Side-chain replacements in a nanobody directed at a DUF167 domain-containing protein

Covering a surface that is partly oily and partly polar is a problem of balance: nonpolar side chains gain from burial, while polar groups need partners to replace the water they lose. The DUF167 domain-containing protein from the Patescibacteria group poses this problem on a surface of helix, strand and loop. Every structure and effect described here is a prediction, and none rests on a binding measurement.

Target sequence: MDVRVHVKAGARREIFRKVREDLFEISVREEAERNEANARVIELLAAYAGVPQKSVRIITGARSPKKRLRIVQ

Starting nanobody (the binder): EVQLVESGGGLVQAGESLRLSCAASGSISSNDGWGWYRQPPGKQREGVAAILSKDVLWYAESVKGRFAISKANAKNTVYLQMNSLRPEDTAVYYCKVVKGDDLYWGQGTQVTVSS

Co-folded model of the target and the binder:
Amino acid sequence: MDVRVHVKAGARREIFRKVREDLFEISVREEAERNEANARVIELLAAYAGVPQKSVRIITGARSPKKRLRIVQ
Amino acid sequence: EVQLVESGGGLVQAGESLRLSCAASGSISSNDGWGWYRQPPGKQREGVAAILSKDVLWYAESVKGRFAISKANAKNTVYLQMNSLRPEDTAVYYCKVVKGDDLYWGQGTQVTVSS
Repeated sequence: MDVRVHVKAGARREIFRKVREDLFEISVREEAERNEANARVIELLAAYAGVPQKSVRIITGARSPKKRLRIVQ
Repeated sequence: EVQLVESGGGLVQAGESLRLSCAASGSISSNDGWGWYRQPPGKQREGVAAILSKDVLWYAESVKGRFAISKANAKNTVYLQMNSLRPEDTAVYYCKVVKGDDLYWGQGTQVTVSS
């Protein structure tokens, strides 16, 4: 399943909002640098989907706030 | 390494409440995902509620406003408070932990809601 995620990095608190089945808005405390924000987004999505973290991969937008990820269930 | 034991299930009347507990053995960090899942009779297992992080909870639409998930870190235990129970909430309820690439499931606890 492919999903779109709008990410806010460096936020004061985490937010995870499912806008629709394939669109999420996620805020993370981690900064965008050094892929820290991306790793946290993967952790949150994996926890949400109930899958191992390795089953969640960024397909496009690794350096963009608008990302597409694949979740293998 | 991690074992999960659910408790608190039983038979109740519609409109009543139950609280499920899931106690974990082993080390669980604040970044590990906790979830409750249920399998209704003759149906596939479905997600009910999850703690995605300290500040982030998720609920299925069918249980929003009725169920509340919480965690007692000192006891390594997660709870599911189930209020205003309905017959369609009848299922085996499972606790799950996602720890990196590892998944851990409990054995399940039966919840039966009669009308």

Numbering is sequential along each chain, not by an antibody scheme. Replacements are always in the binder. Each mutant is built on and compared with the baseline, the best design so far.

The first mutant combines W58M in CDR2 with K96W in CDR3. Trp58 lies against target Tyr48, and Lys96 touches target Gly50 and hydrogen-bonds to its backbone. The pair is predicted to destabilize the complex. No reliable pose emerges, so the loss could stem from removing the aromatic ring, the lysine's bond, or both.

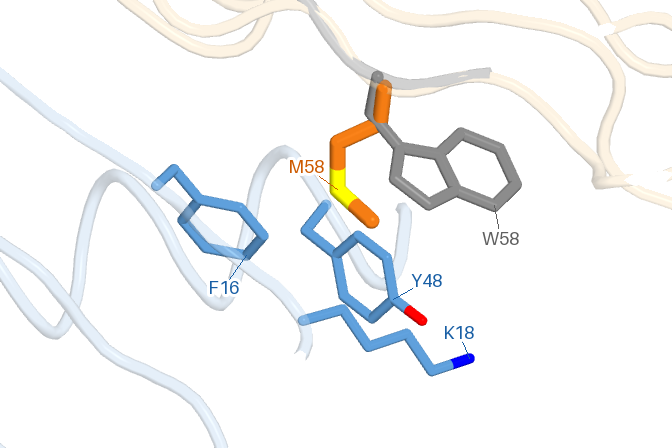
W58M overlaid on the earlier pose near target Phe16, Lys18 and Tyr48, with the old side chain gray, the new one orange and target residues blue. The close-ups each come from a single predicted structure, whose polar contacts are dashed; the text goes by what most predictions agree on, which may be fewer bonds.

L52Q and L103Y alter two nonpolar contacts: Leu52 in CDR2 rests on target Phe16, Ala47 and Tyr48, and Leu103 in CDR3 on target Val51 and Pro52. Destabilization of the complex is predicted, and the binder's placement is uncertain. Both replacements bring polar groups to greasy surfaces, though their effects cannot be separated.

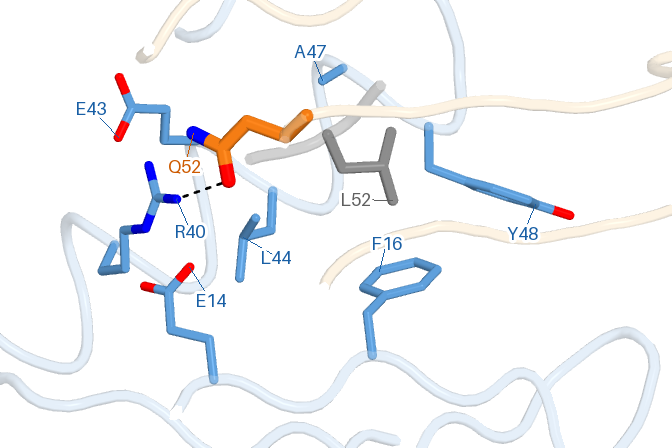
L52Q with target residues including Phe16, Ala47 and Tyr48.

L52N changes only the leucine that covers target Phe16, Ala47 and Tyr48. It is predicted to destabilize the complex, with no dependable pose. Asparagine is close to leucine in size, so the cost probably comes from burying an amide on a nonpolar patch.

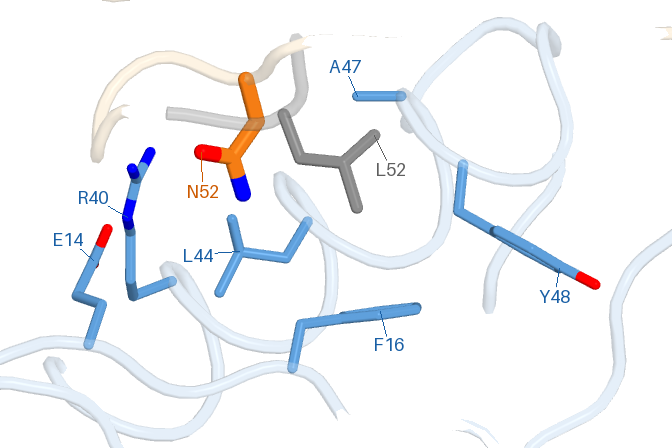
L52N overlaid on the earlier pose near target Phe16, Leu44, Ala47 and Tyr48.

L103Q puts an amide in place of the leucine on target Val51 and Pro52. The prediction is a destabilized complex. Its geometry is unresolved, but neither target side chain can hydrogen-bond, which probably leaves glutamine poorly compensated for lost water.

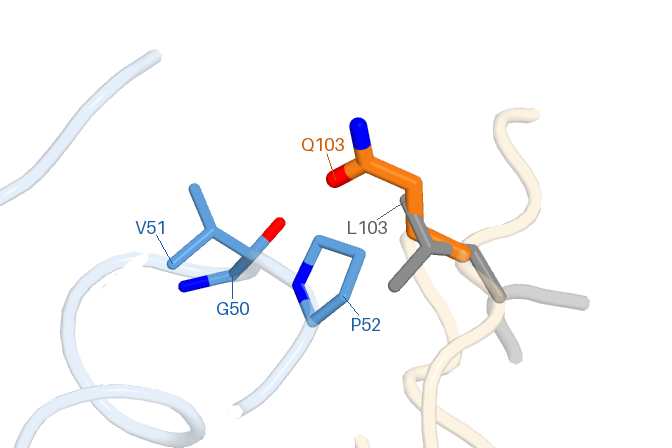
L103Q beside target Gly50, Val51 and Pro52.

L52M exchanges the branched leucine on target Phe16, Ala47 and Tyr48 for a longer, unbranched side chain. This replacement is predicted to stabilize the complex and enters the baseline. Met52 keeps those contacts, reaches target Leu44 and gains a backbone hydrogen bond to target Arg40. Flexibility and reach, without the polarity of an amide, plausibly let it fit the helix more closely.

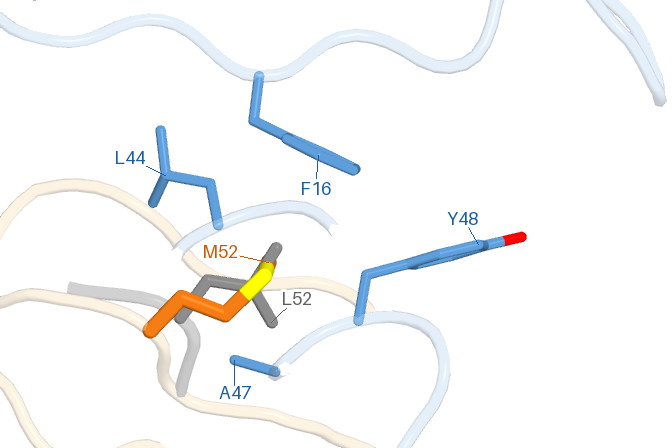
L52M with target Phe16, Leu44, Ala47 and Tyr48.

K96L and D101Y remove two charges from CDR3. Lys96 bonds to the backbone of target Gly50, while Asp101 bonds to the backbone of target Gln53 and Lys54 and lies against the latter. Together they are predicted to destabilize the complex severely. No credible pose is found; leucine cannot make the lysine's bond, and tyrosine is unlikely to reproduce the compact carboxylate's geometry.

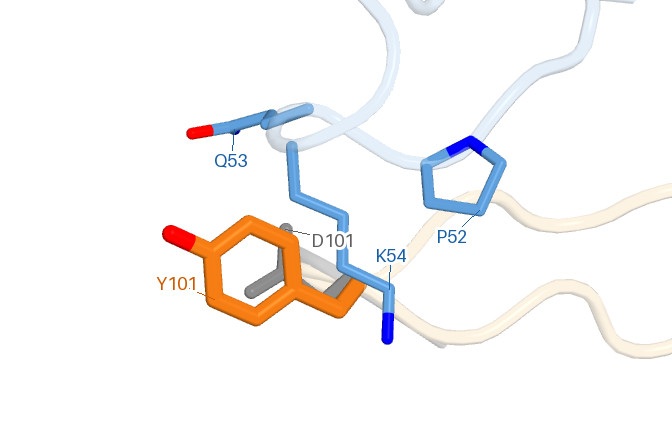
D101Y overlaid on the earlier pose near target Pro52, Gln53 and Lys54.

S53Y replaces a CDR2 serine that hydrogen-bonds to target Glu14, and D101K reverses the charge beside target Gln53 and Lys54. A destabilized complex is predicted, without a trustworthy arrangement of the chains. Tyrosine may be too long to preserve the serine's bond, and the new lysine may repel target Lys54.

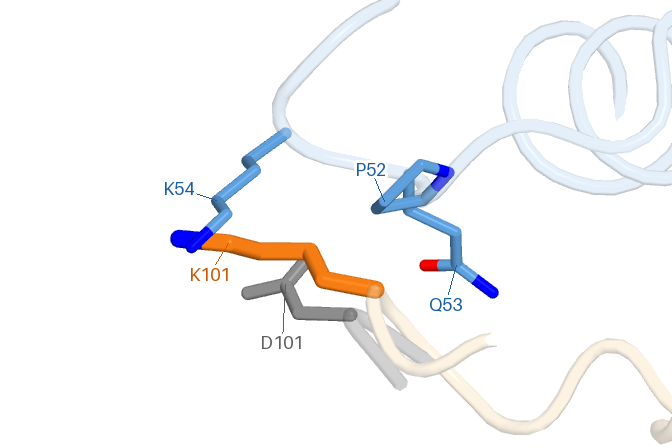
D101K overlaid on the earlier pose near target Pro52, Gln53 and Lys54.

D101N neutralizes the same aspartate, while L103A trims the leucine on target Val51 and Pro52. This mutant is predicted to destabilize the complex, and its pose is indeterminate. Weaker attraction to target Lys54 and a smaller buried surface are both possible causes.

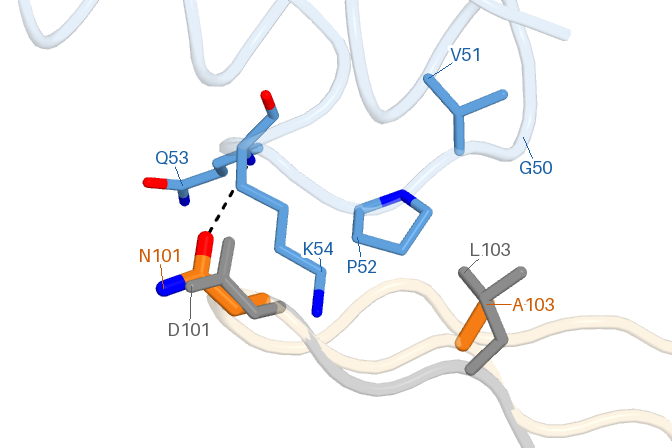
D101N and L103A along target Gly50 to Lys54.

M52L restores leucine where methionine spans target Phe16, Leu44, Ala47 and Tyr48, and L103V shortens the side chain on target Val51 and Pro52. The combination is predicted to destabilize the complex. It yields no firm pose, but both positions remain nonpolar, suggesting that length and shape also matter.

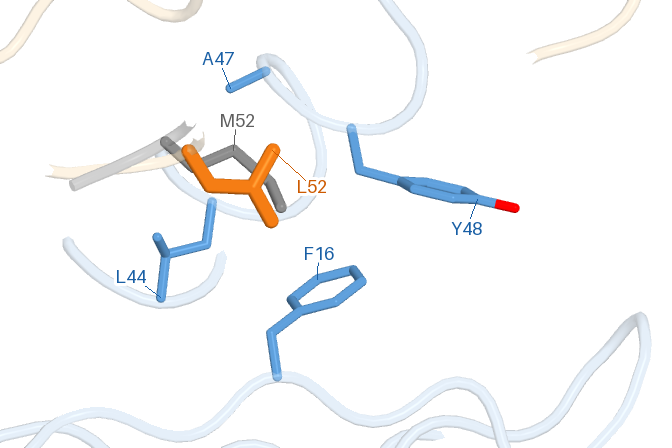
M52L with target Phe16, Leu44, Ala47 and Tyr48.

G100D adds a side chain to the CDR3 glycine whose backbone hydrogen-bonds to that of target Gln53. Destabilization is predicted, and the binder cannot be placed with confidence. Glycine may permit a close approach or a loop conformation that aspartate disfavors.

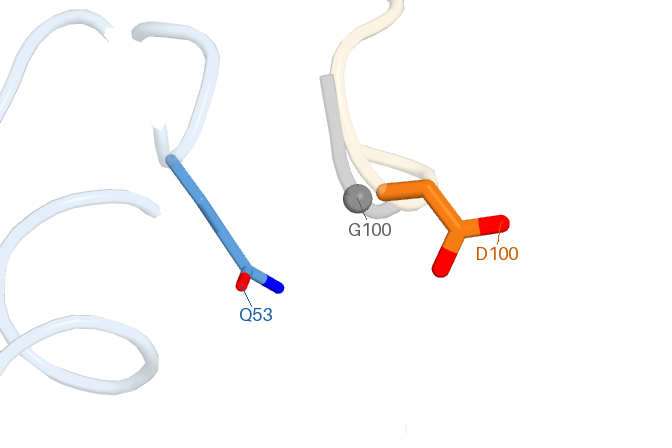
G100D beside target Gln53.

V56P replaces a CDR2 valine lying on target Glu14 and Phe16, and L103A again shortens the leucine on target Val51 and Pro52. The two are predicted to destabilize the complex. The pose shifts, and neither new residue holds a lasting contact. Met52 leaves target Phe16 and Tyr48 for Glu43, while binder Asn31 and Ser53 bond to target Arg40. These gains apparently do not repay the lost packing.

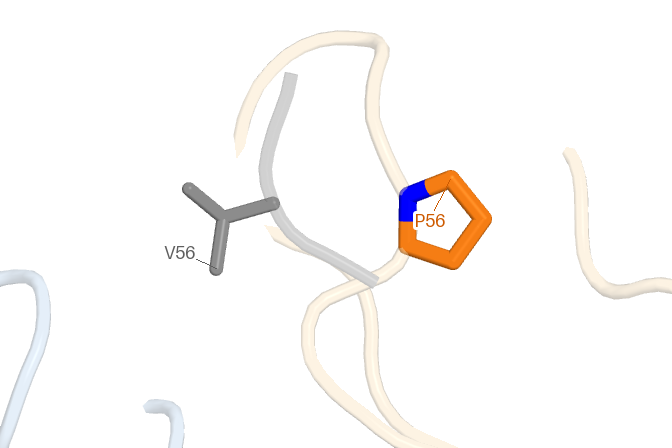
V56P with the old binder overlaid on the new pose, where no target residue is near enough to be drawn.

V98F enlarges the CDR3 valine that rests on target Gly50. It is predicted to destabilize the complex. No convincing pose results, perhaps because a ring does not fit where the binder sits so near the target backbone.

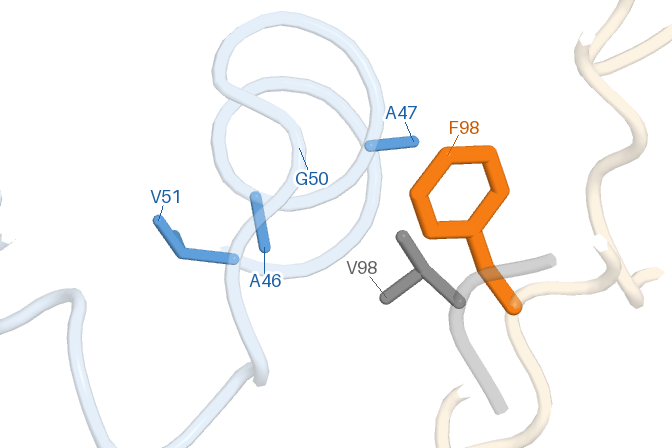
V98F near target Ala46, Ala47, Gly50 and Val51.

N31G removes a CDR1 side chain that only grazes target Arg40, and V56P again replaces the valine on target Glu14 and Phe16. This pair is predicted to stabilize the complex greatly, and both join the baseline. Gly31 brushes target Arg40, Glu43 and Gln53, and Pro56 has no persistent contact. Elsewhere, binder Ser30 gains a backbone hydrogen bond to target Arg40, binder Leu57 settles on target Phe16, and Met52 trades target Phe16 and Tyr48 for Glu43. The benefit therefore seems indirect, through resettling of the loops. Proline also appears in the preceding Ala103 mutant that fares worse, and neither replacement is tested alone, so the credit cannot be divided.

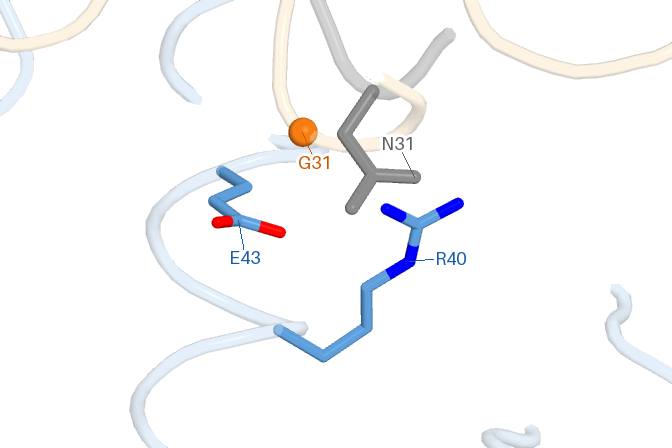
N31G beside target Arg40 and Glu43.

G31S adds a hydroxyl at the glycine that skims target Arg40, Glu43 and Gln53. It comes with W58Y, at a tryptophan that now both lies on target Tyr48 and bonds to its backbone. Stabilization of the complex is predicted, and both replacements are carried forward. Ser31 hydrogen-bonds to target Glu43, and Tyr58 retains the packing on Tyr48 without the backbone bond. The serine's bond is a plausible source of the gain, although tyrosine may contribute.

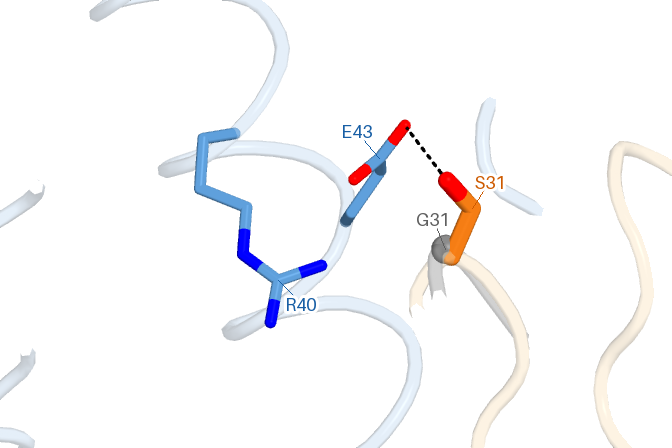
G31S beside target Arg40 and Glu43.

S31Y moves the hydroxyl that bonds to target Glu43 onto the end of an aromatic ring. A large destabilization of the complex is predicted, with no reliable pose. Since the favored designs carry glycine or serine here, there is probably little room against the helix.

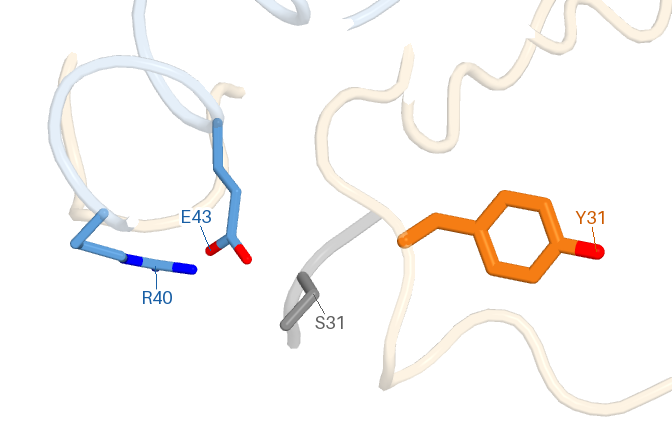
S31Y overlaid on the earlier pose near target Arg40 and Glu43.

L57F enlarges the CDR2 leucine now covering target Phe16, Ala47 and Tyr48, and L103R places a charge on target Val51 and Pro52. The mutant is predicted to destabilize the complex strongly. Phe57 keeps the leucine's contacts and adds target Leu44, while Arg103 still touches Val51 and Pro52. Binder Tyr37 bonds to the backbone of target Tyr48, and Tyr58 reaches target Phe16 and Lys18. However, the bonds from Ser30 and Ser31 disappear, as does the contact of Met52 with target Arg40. Losing this hold on the helix may outweigh the added packing, though either replacement could be responsible.

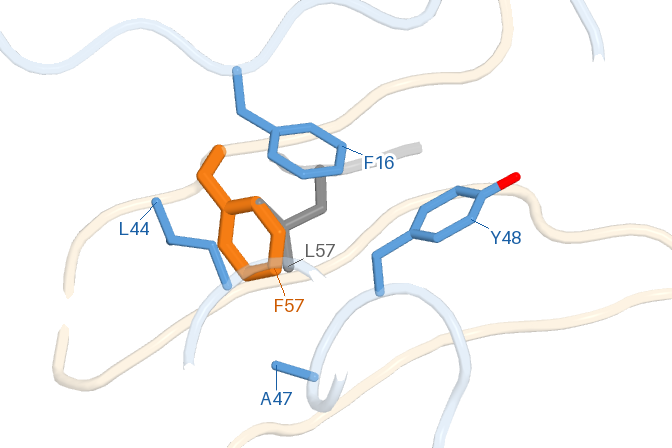
L57F with target Phe16, Leu44, Ala47 and Tyr48.

The best design overall is thus the baseline carrying N31S, L52M, V56P and W58Y. It is predicted to form a far more stable complex than the starting nanobody, with a confidently modelled interface.

Final sequence: EVQLVESGGGLVQAGESLRLSCAASGSISSSDGWGWYRQPPGKQREGVAAIMSKDPLYYAESVKGRFAISKANAKNTVYLQMNSLRPEDTAVYYCKVVKGDDLYWGQGTQVTVSS

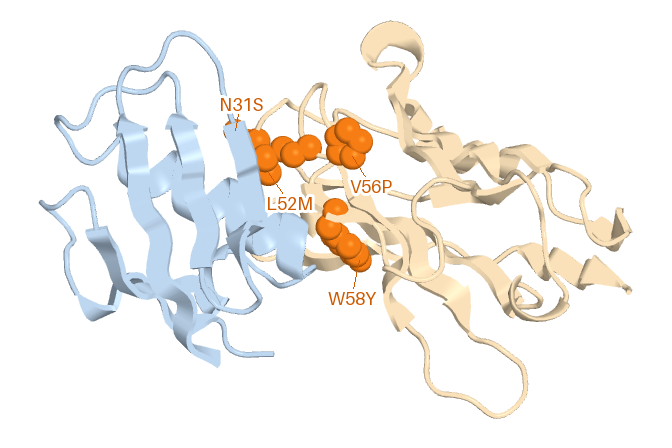
The final complex, with the target pale blue, the binder pale orange and side chains that differ from the start as orange spheres.

The predictions favor a binder that covers the target's nonpolar patch and secures the polar groups on either side. Flexible, nonpolar Met52 lies along target Arg40, Glu43, Leu44 and Ala47, Leu57 covers target Phe16, Ala47 and Tyr48, and an aromatic residue at binder position 58 meets Tyr48. Small polar residues suit the margin, with Ser30 bonding through backbone to target Arg40, Ser31 to Glu43 and Ser53 to Glu14. Pro56 is favored only as part of a combination.

Along the target stretch from Gly50 to Lys54, the predictions favor the original CDR3: Lys96, Gly100 and Asp101 bond to target backbone, compact Val98 sits on Gly50, and Leu103 covers Val51 and Pro52. The clearest things to avoid, each shown by a single replacement, are an amide at binder position 52 or 103, a large ring at 31 or 98, and aspartate at 100. Changes to Lys96 or Asp101 also appear unfavorable, though that evidence comes only from paired replacements.